Mutating an antibody Fv against a DUF952 domain protein

The target is a DUF952 domain-containing protein from Alphaproteobacteria: MRTIYKICDAAAWRDAERAAVYRGSADDARDGFIHFSTAPQLAGTLARHYAGKADLKLIAVDAAALGDRLRWEPSRGGELFPHLYGELPISAVTGVHDLATRPDGSHLVPELAP

The starting binder is an antibody Fv: VH: QVQLVQSGAEVKKPGSSVKVSCKASGGSLSISTFSWVRQAPGQGLEWMGWIGTDRGDPNYAQKFQGRVIITADESSNTAYMELNSLKSEDTAVYYCAKRTLVFVPSGGGGGARMKNIWGQGTMVTVSS VL: DIVLTQTPLSLPVSLGDQASISCRSSQSDLYSDGYKKLHWYLQKPGQSPKLLIYKASNRASGVPDRFSGSGSGTDFTLKISRVEAEDLGVYFCSQMSPEGTETFGAGTKLELK

The two are predicted to dock like this:
């Protein structure tokens, strides 16, 4: 598994593209690193933190491109999550997807490789 | 370089409301949080809530849920905290604080650094 | 509902002493990332608090290396290797919950004997 995913606001992603770098969300600033999810972790992340939120992007990133600033650290429940202790250069991005919402506020996740 | 300047001291009657402002000046635009923390005379710090600059949904301490309203105006780089239904035990210094993540280039220690700046505090006195 | 218990509440010292301040978290999850959310602040008399240590062990910018933080799980320690007059004041730990709320410890007053 080398692909990890960031969920962010579409407006924030447009700003990141203009700057050639993404510096994280307010939650990332609060927590001290940029949060990512693996493909299997996405459904849980969306349900816990993004339920009902529209205009989201799903950003696919090559974990190997991030080097040793990417750390796999336990979070609630003990599962390891990818945490980036650095900014995300646009050059590490391998795909950008829109996350559509269903009428109940849940998200349509595109088919992703594990 | 970044400073947080809060509005001036206020004296209020019980049952009224207060709205404290916190303006950030200097520095470039970045994603951050504004937190509100109060300190009653001779007491410790009490977290009230926070708001992120990239979203409008604040998070509040349970004790203040229903009485506190935290907002931010991105265009003026100002956060606000309004506390309603004031009681004498709300007499305190109210601080705003801004937390920003700063990344160190490759080869630097730690990779990421938390920058945290506090305003000067606003004394709110609630008395009959 | 995180509760942070600081000990001692008052710590009298002489200048040049070592000082050690403890912060214990009620968060008991064995795999918790609580160390990433545990911070230390100093409030000098008449001043606003200032960040000293973030994420249990990282010194904030401009903080002298005589300050160090350690710990994981539920037990965290702030140490000052040689106390100077500018170090006097009240030390607070804080921790963020998984729900995104924050709690402060009651504080430890570092004061001259």
């Amino acid at each position: 598994m080398r692909t990890i995913y960031k969920i962010c606001d579409a407006a924030a992603w447009r700003d990141a593209e203009r700057a050639a770098v993404y510096r994280g969300s307010a939650d990332d600033a609060r927590d001290g690193f940029i949060h990512f999810s693996t493909a299997p972790q996405l459904a849980g992340t969306l349900a816990r933190h993004y339920a009902g939120k529209a205009d989201l992007k799903l950003i696919a990133v090559d974990a190997a491109a991030l080097g040793d600033r990417l750390r796999w650290e336990p979070s609630r429940g003990g599962e390891l999550f990818p945490h980036l202790y650095g900014e995300l250069p646009i050059s590490a991005v391998t795909g950008v997807h829109d996350l559509a919402t269903r009428p109940d506020g849940s998200h349509l996740v595109p088919e992703l490789a594990p | 370089q970044v400073q947080l300047v809060q509005s001036g001291a206020e004296v209020k009657k019980p049952g009224s409301s207060v709205k404290v402002s916190c303006k950030a000046s200097g520095g470039s635009l970045s994603i951050s949080t504004f937190s509100w923390v109060r300190q009653a005379p001779g007491q410790g710090l009490e977290w009230m809530g926070w708001i992120g600059t990239d979203r409008g949904d604040p998070n509040y301490a349970q004790k203040f849920q229903g009485r506190v309203i935290i907002t931010a105006d991105e265009s003026s780089n100002t956060a606000y905290m309004e506390l309603n239904s004031l009681k004498s035990e709300d007499t305190a210094v109210y601080y705003c604080a801004k937390r920003t993540l700063v990344f160190v280039p490759s080869g630097g220690g730690g990779g990421a650094r938390m920058k945290n700046i506090w305003g000067q505090g606003t004394m709110v006195t609630v008395s009959s | 509902d995180i509760v942070l218990t600081q000990t001692p509440l008052s710590l009298p010292v002489s200048l040049g002493d070592q000082a050690s301040i403890s912060c214990r978290s009620s968060q008991s999850d064995l795999y918790s990332d609580g160390y990433k959310k545990l911070h230390w602040y100093l409030q000098k008399p008449g001043q606003s608090p200032k960040l000293l240590i973030y994420k249990a062990s990282n010194r904030a910018s401009g903080v002298p290396d005589r300050f160090s933080g350690s710990g994981s799980g539920t037990d965290f320690t702030l140490k000052i290797s040689r106390v100077e007059a500018e170090d006097l004041g009240v030390y607070f730990c804080s921790q963020m919950s998984p729900e995104g709320t924050e709690t402060f410890g009651a504080g430890t007053k570092l004061e001259l004997k």

The site centres on the target's helical stretch from Ala26 to Asp31 and its flanking loops, and extends to Glu73–Gly78 and Tyr85–Glu87. Binder residues are marked heavy or light and numbered sequentially along each chain; unmarked residues belong to the target. All structures and changes in binding described here are computed, not measured. Each design is compared with the parent, the best design so far.

1. Once heavy Leu101→Val is made, the binder is predicted to grip the target far more loosely than the parent does. This CDR-H3 leucine rests against Asp28, Ala29, Gly32 and Phe33, whereas the mutant cannot be placed reliably. Valine is shorter and branches nearer the backbone, so it probably fills this spot poorly. Leucine stays.

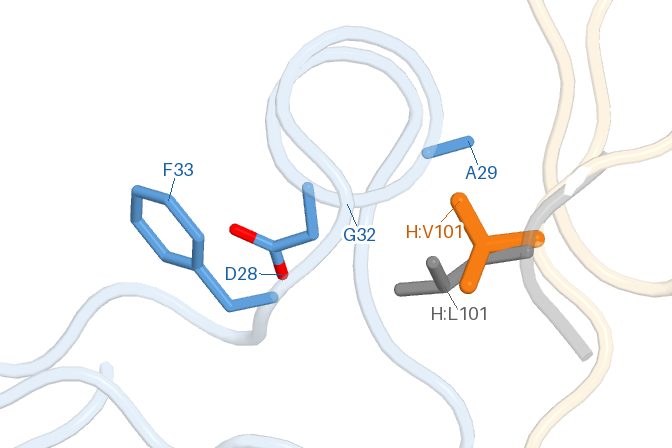
Heavy Leu101→Val beside Asp28, Ala29, Gly32 and Phe33, with the old side chain gray, the new one orange and target residues blue. These views use one predicted model apiece and draw its polar contacts as dashes; only those that persist from model to model count as bonds in the text.

2. Next is heavy Gly52→Arg, and predicted affinity worsens sharply. The CDR-H2 glycine just grazes Ala26, and the mutant yields no trustworthy complex. There may be no room for a long side chain so near the helix. The mutation is dropped.

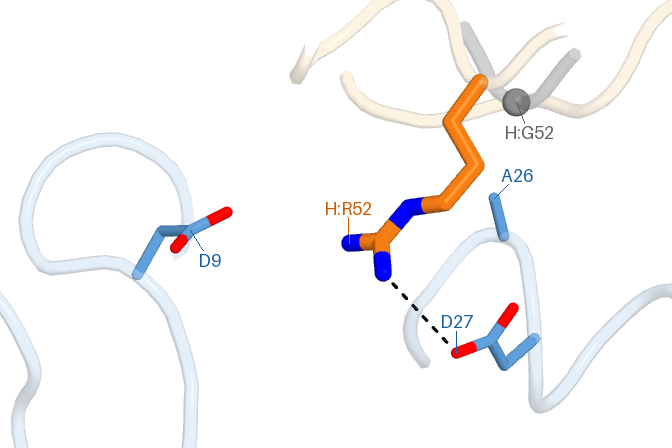
Heavy Gly52→Arg near Asp9, Ala26 and Asp27.

3. Introduced together, heavy Phe103→Tyr, light Asp33→Tyr and light Lys36→Arg are a large setback for predicted binding. In the parent, heavy Phe103 lies against Arg23, Ile34, Gly86 and Glu87, and light Asp33 meets Ser75. Light Lys36 forms a salt bridge with Glu73, touches His83 and hydrogen-bonds to the Pro74 backbone. Every replacement is bulkier and might crowd the interface, but the mutant's placement is uncertain and none can be singled out. All are discarded.

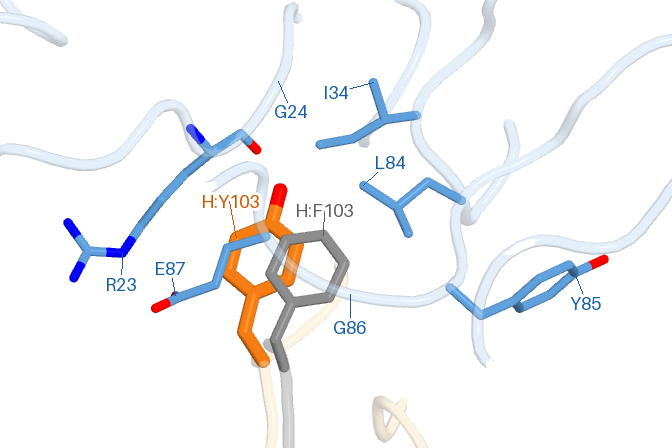
Heavy Phe103→Tyr near Arg23, Ile34, Gly86 and Glu87, with the mutant laid onto the parent's pose.

4. With heavy Asp57→Pro and heavy Leu101→Ala, the binder is predicted to bind much less tightly. No dependable complex emerges. Alanine cannot span the leucine's patch from Asp28 to Phe33, which agrees with design 1. However, replacing heavy Asp57, only lightly in contact with Lys53, with a rigid proline could also distort CDR-H2. The parent stands.

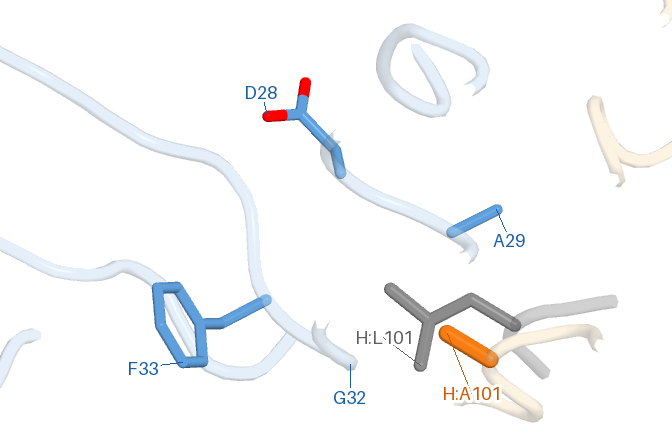
Heavy Leu101→Ala beside Asp28, Ala29, Gly32 and Phe33.

5. Once heavy Ile31→Val is made, the binder is expected to hold the target far more tightly. Both side chains sit against Ser25 and Ala26 from CDR-H1, and nearby heavy Thr33 loses its contact with Arg30. The smaller residue may seat more easily, but the contacts do not explain so large a gain. This design becomes the parent.

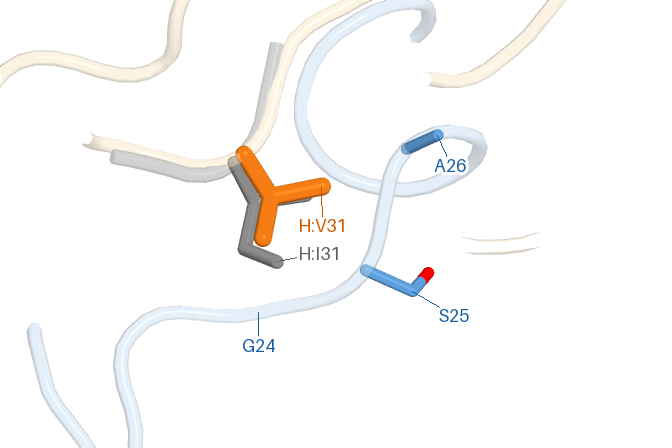
Heavy Ile31→Val next to Gly24, Ser25 and Ala26.

6. The next mutation is light Gly100→Tyr, and computed affinity improves. Glycine at this CDR-L3 position scarcely reaches Arg30, while tyrosine lies against both Arg30 and His49. Elsewhere, light Lys55 gains contact with Phe33 and a hydrogen bond to the Asp31 backbone. Supplying a side chain that engages Arg30 plausibly accounts for the benefit. The tyrosine is carried forward.

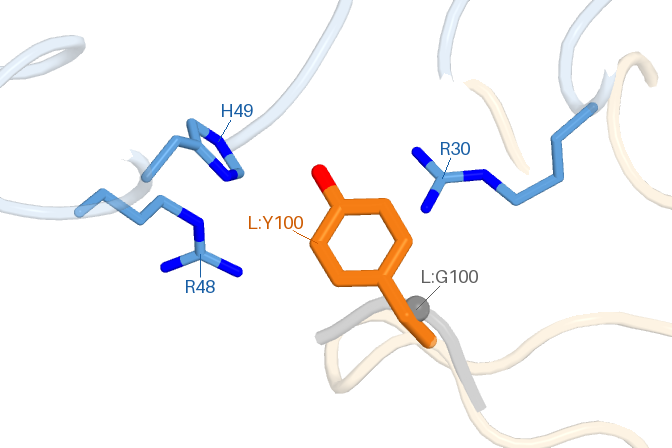
Light Gly100→Tyr with Arg30, Arg48 and His49.

7. Introduced into this parent, heavy Thr33→Val is a neutral change for predicted binding. Valine has threonine's shape without its hydroxyl, and exchanges a hydrogen bond to the Ala26 backbone for packing against Ala26 and Arg30. Heavy Arg99 picks up Ala29 and light Tyr31 picks up Gly77, while heavy Arg55 loses a salt bridge with Asp27. Gains and losses seem to cancel, and threonine is retained.

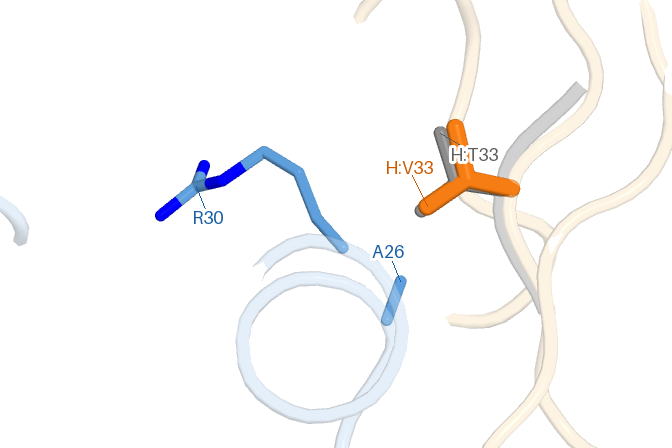
Heavy Thr33→Val beside Ala26 and Arg30.

8. With light Tyr31→Gln, the modelled binder appears to bind about as tightly as before. Both residues only skim the target around Ser75–Gly78, so the aromatic ring probably contributes little. Meanwhile heavy Arg55 switches its salt bridge from Asp27 to Asp9 and settles against Lys53. The parent is unchanged.

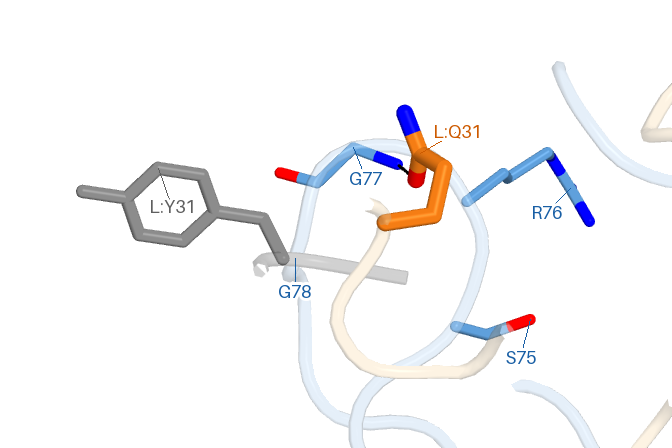
Light Tyr31→Gln near Ser75, Arg76, Gly77 and Gly78.

9. Once heavy Asp54→Leu and heavy Gly109→Ile are made, the predicted grip is far looser. Heavy Asp54 touches Ala26 and hydrogen-bonds to its backbone, despite lying near the like charge of Asp9. Leucine's side chain cannot make such a bond, and isoleucine adds bulk to a flexible CDR-H3 stretch where glycine brushes Arg69. Either could matter, and the mutant has no reliable placement to inspect. Neither is kept.

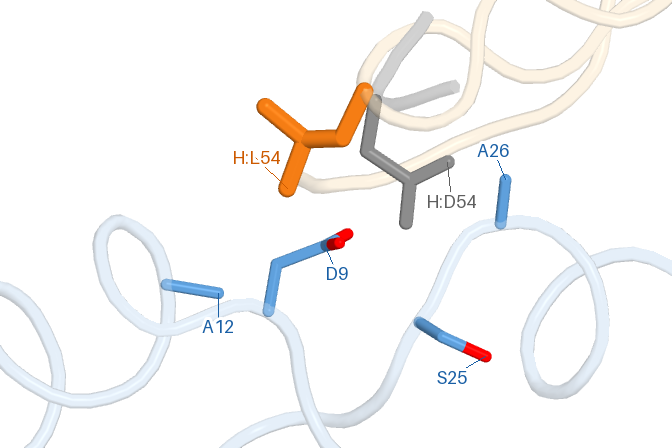
Heavy Asp54→Leu near Asp9, Ala12, Ser25 and Ala26.

10. Heavy Asp54→Phe, heavy Arg55→Asn and heavy Phe103→Tyr come next, and predicted affinity falls steeply. The mutations put at risk the aspartate's bond to Ala26, the arginine's links to Asp27 and the His49 backbone, and the ring's fit against Arg23, Gly86 and Glu87. The new complex is too uncertain to interpret. Tyrosine at heavy 103 also features in design 3, which makes it suspect without isolating it. The parent stays.

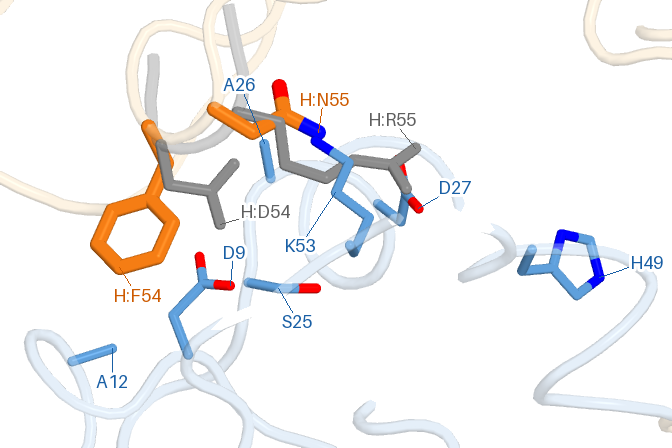
Heavy Asp54→Phe and Arg55→Asn near Asp9, Ala26, Asp27, His49 and Lys53, with the mutant laid onto the parent's pose.

11. Light Ser32→Asp proves neutral for computed binding. Serine passes lightly over Pro74, Ser75 and Gly78, and aspartate grazes only Pro74, while light Tyr31 gains contact with Gly77. The added charge finds no partner, which may be why so little changes. Serine remains.

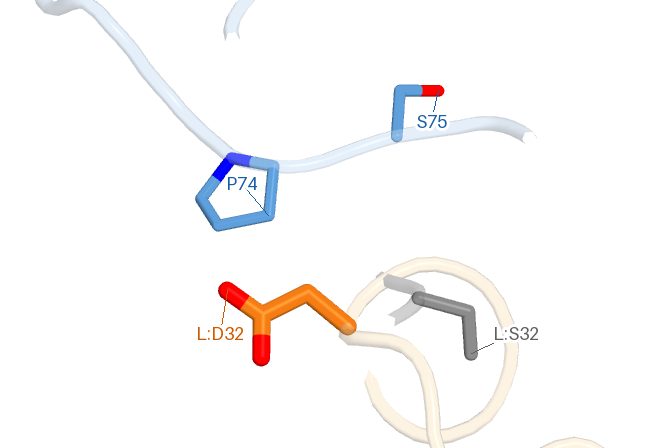
Light Ser32→Asp beside Pro74 and Ser75.

12. With heavy Gly110→Arg, light Tyr31→Lys and light Tyr100→Asp, the binder is predicted to bind more tightly. Where glycine hardly meets the target, heavy Arg110 forms a salt bridge with Glu87 and a backbone hydrogen bond to Arg69, though it approaches the positive Arg23. Light Lys31 turns a glancing contact into backbone-to-backbone bonds with Gly77 and Gly78. Light Asp100 gives up His49 but stays against Arg30 and adds a salt bridge to it. Light Lys55 loses its bond to Asp31. Better charge pairing is a likely explanation, although the credit cannot be divided. All three mutations enter the parent.

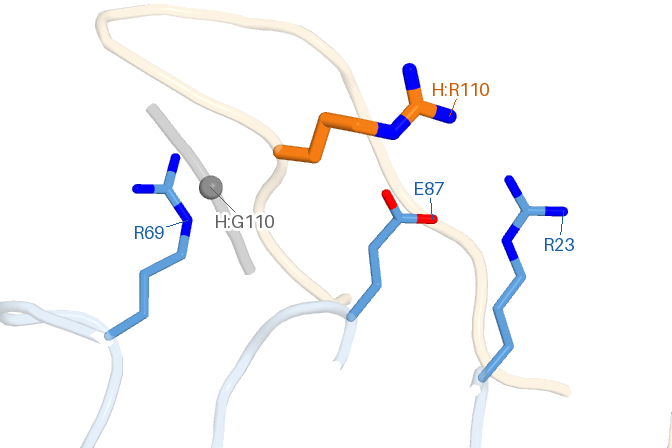
Heavy Gly110→Arg with Arg23, Arg69 and Glu87, with the preceding parent laid onto the new pose.

13. Once heavy Asp54→Asn, heavy Arg110→Gly and light Tyr35→Asp are made, the binder is expected to grip far more loosely. Heavy Asn54 removes the like-charge pairing with Asp9 but loses the bond to Ala26. Heavy Gly110 forfeits the Glu87 salt bridge and the Arg69 bond. Light Tyr35 rests on His35 and Ser75 and bonds backbone to backbone with Pro74, whereas aspartate makes no lasting contact. Heavy Arg55 gains Asp9 and light Lys55 regains Asp31, apparently too little to compensate. The set is discarded.

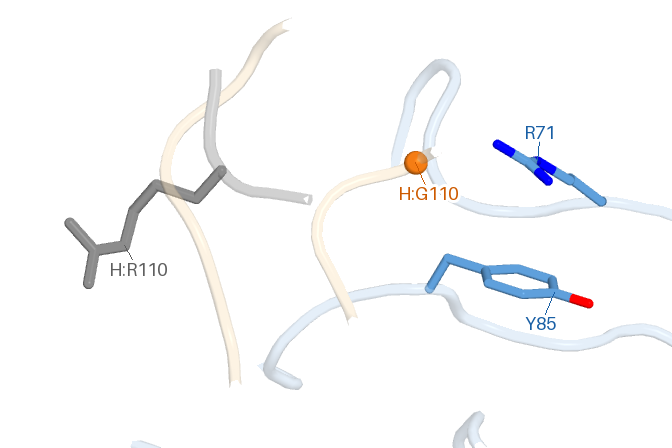
Heavy Arg110→Gly near Arg71 and Tyr85, with the parent laid onto the new pose.

14. Heavy Asn116→Glu and light Lys36→Leu follow, and predicted affinity improves. Heavy 116 has no stable target contact before or after. Light Lys36 has by now lost its original contacts, and leucine restores packing against Glu73. Heavy Arg55 also gains contact with Asp9 and a bond to the Ala54 backbone, and heavy Arg99 reaches Ala29. The leucine offers the more direct explanation, but an indirect effect of the glutamate remains possible. Both are kept.

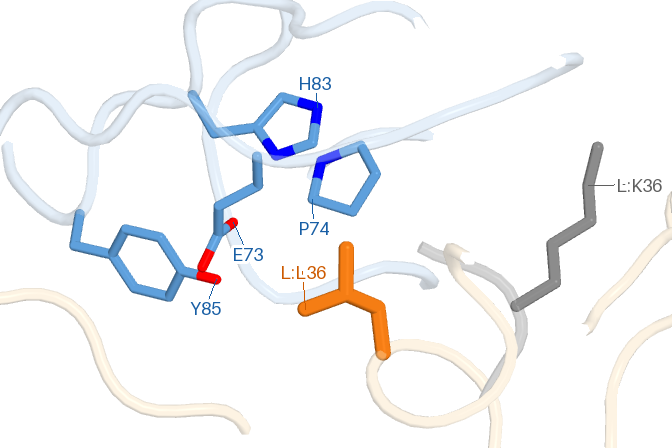
Light Lys36→Leu near Glu73, Pro74, His83 and Tyr85, with the preceding parent laid onto the new pose.

Design 14 is the best overall, with a confidently modelled interface and predicted binding far better than the start. It carries heavy Ile31→Val, Gly110→Arg and Asn116→Glu, and light Tyr31→Lys, Lys36→Leu and Gly100→Asp: VH: QVQLVQSGAEVKKPGSSVKVSCKASGGSLSVSTFSWVRQAPGQGLEWMGWIGTDRGDPNYAQKFQGRVIITADESSNTAYMELNSLKSEDTAVYYCAKRTLVFVPSGGGRGARMKEIWGQGTMVTVSS VL: DIVLTQTPLSLPVSLGDQASISCRSSQSDLKSDGYLKLHWYLQKPGQSPKLLIYKASNRASGVPDRFSGSGSGTDFTLKISRVEAEDLGVYFCSQMSPEDTETFGAGTKLELK

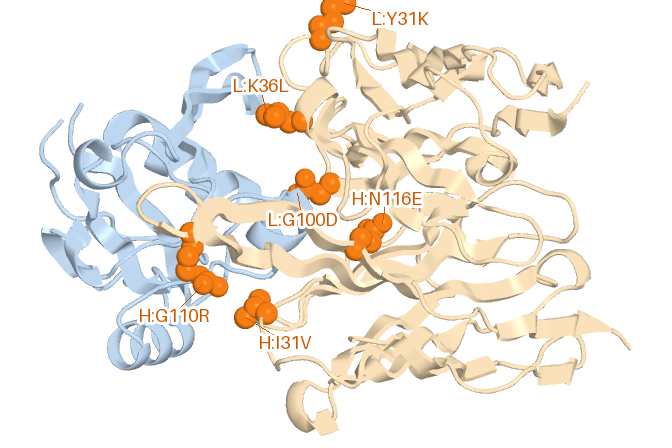
The final complex, with the target pale blue, the binder pale orange and side chains that differ from the start as orange spheres.

For this target, the predictions favor a close fit around the Ala26–Asp31 helix: valine at heavy 31, side-chain-free glycine at heavy 52, and leucine at heavy 101 reaching to Phe33. Arg30 is a hub, met by heavy Thr33, Trp50 and Arg99 and light Met96. It rewards a side chain at light 100, either tyrosine or, in the best design, a charge-matched aspartate.

On evidence from combined mutations, the predictions also favor arginine at heavy 110 opposite Glu87 and leucine at light 36 against Glu73, along with keeping the hydrogen-bonding heavy Asp54 and the aromatic heavy Phe103 and light Tyr35. Heavy 33 and light 31 and 32 tolerate the substitutions tried. The clearest changes to avoid are shortening heavy Leu101 and placing a large residue at heavy 52.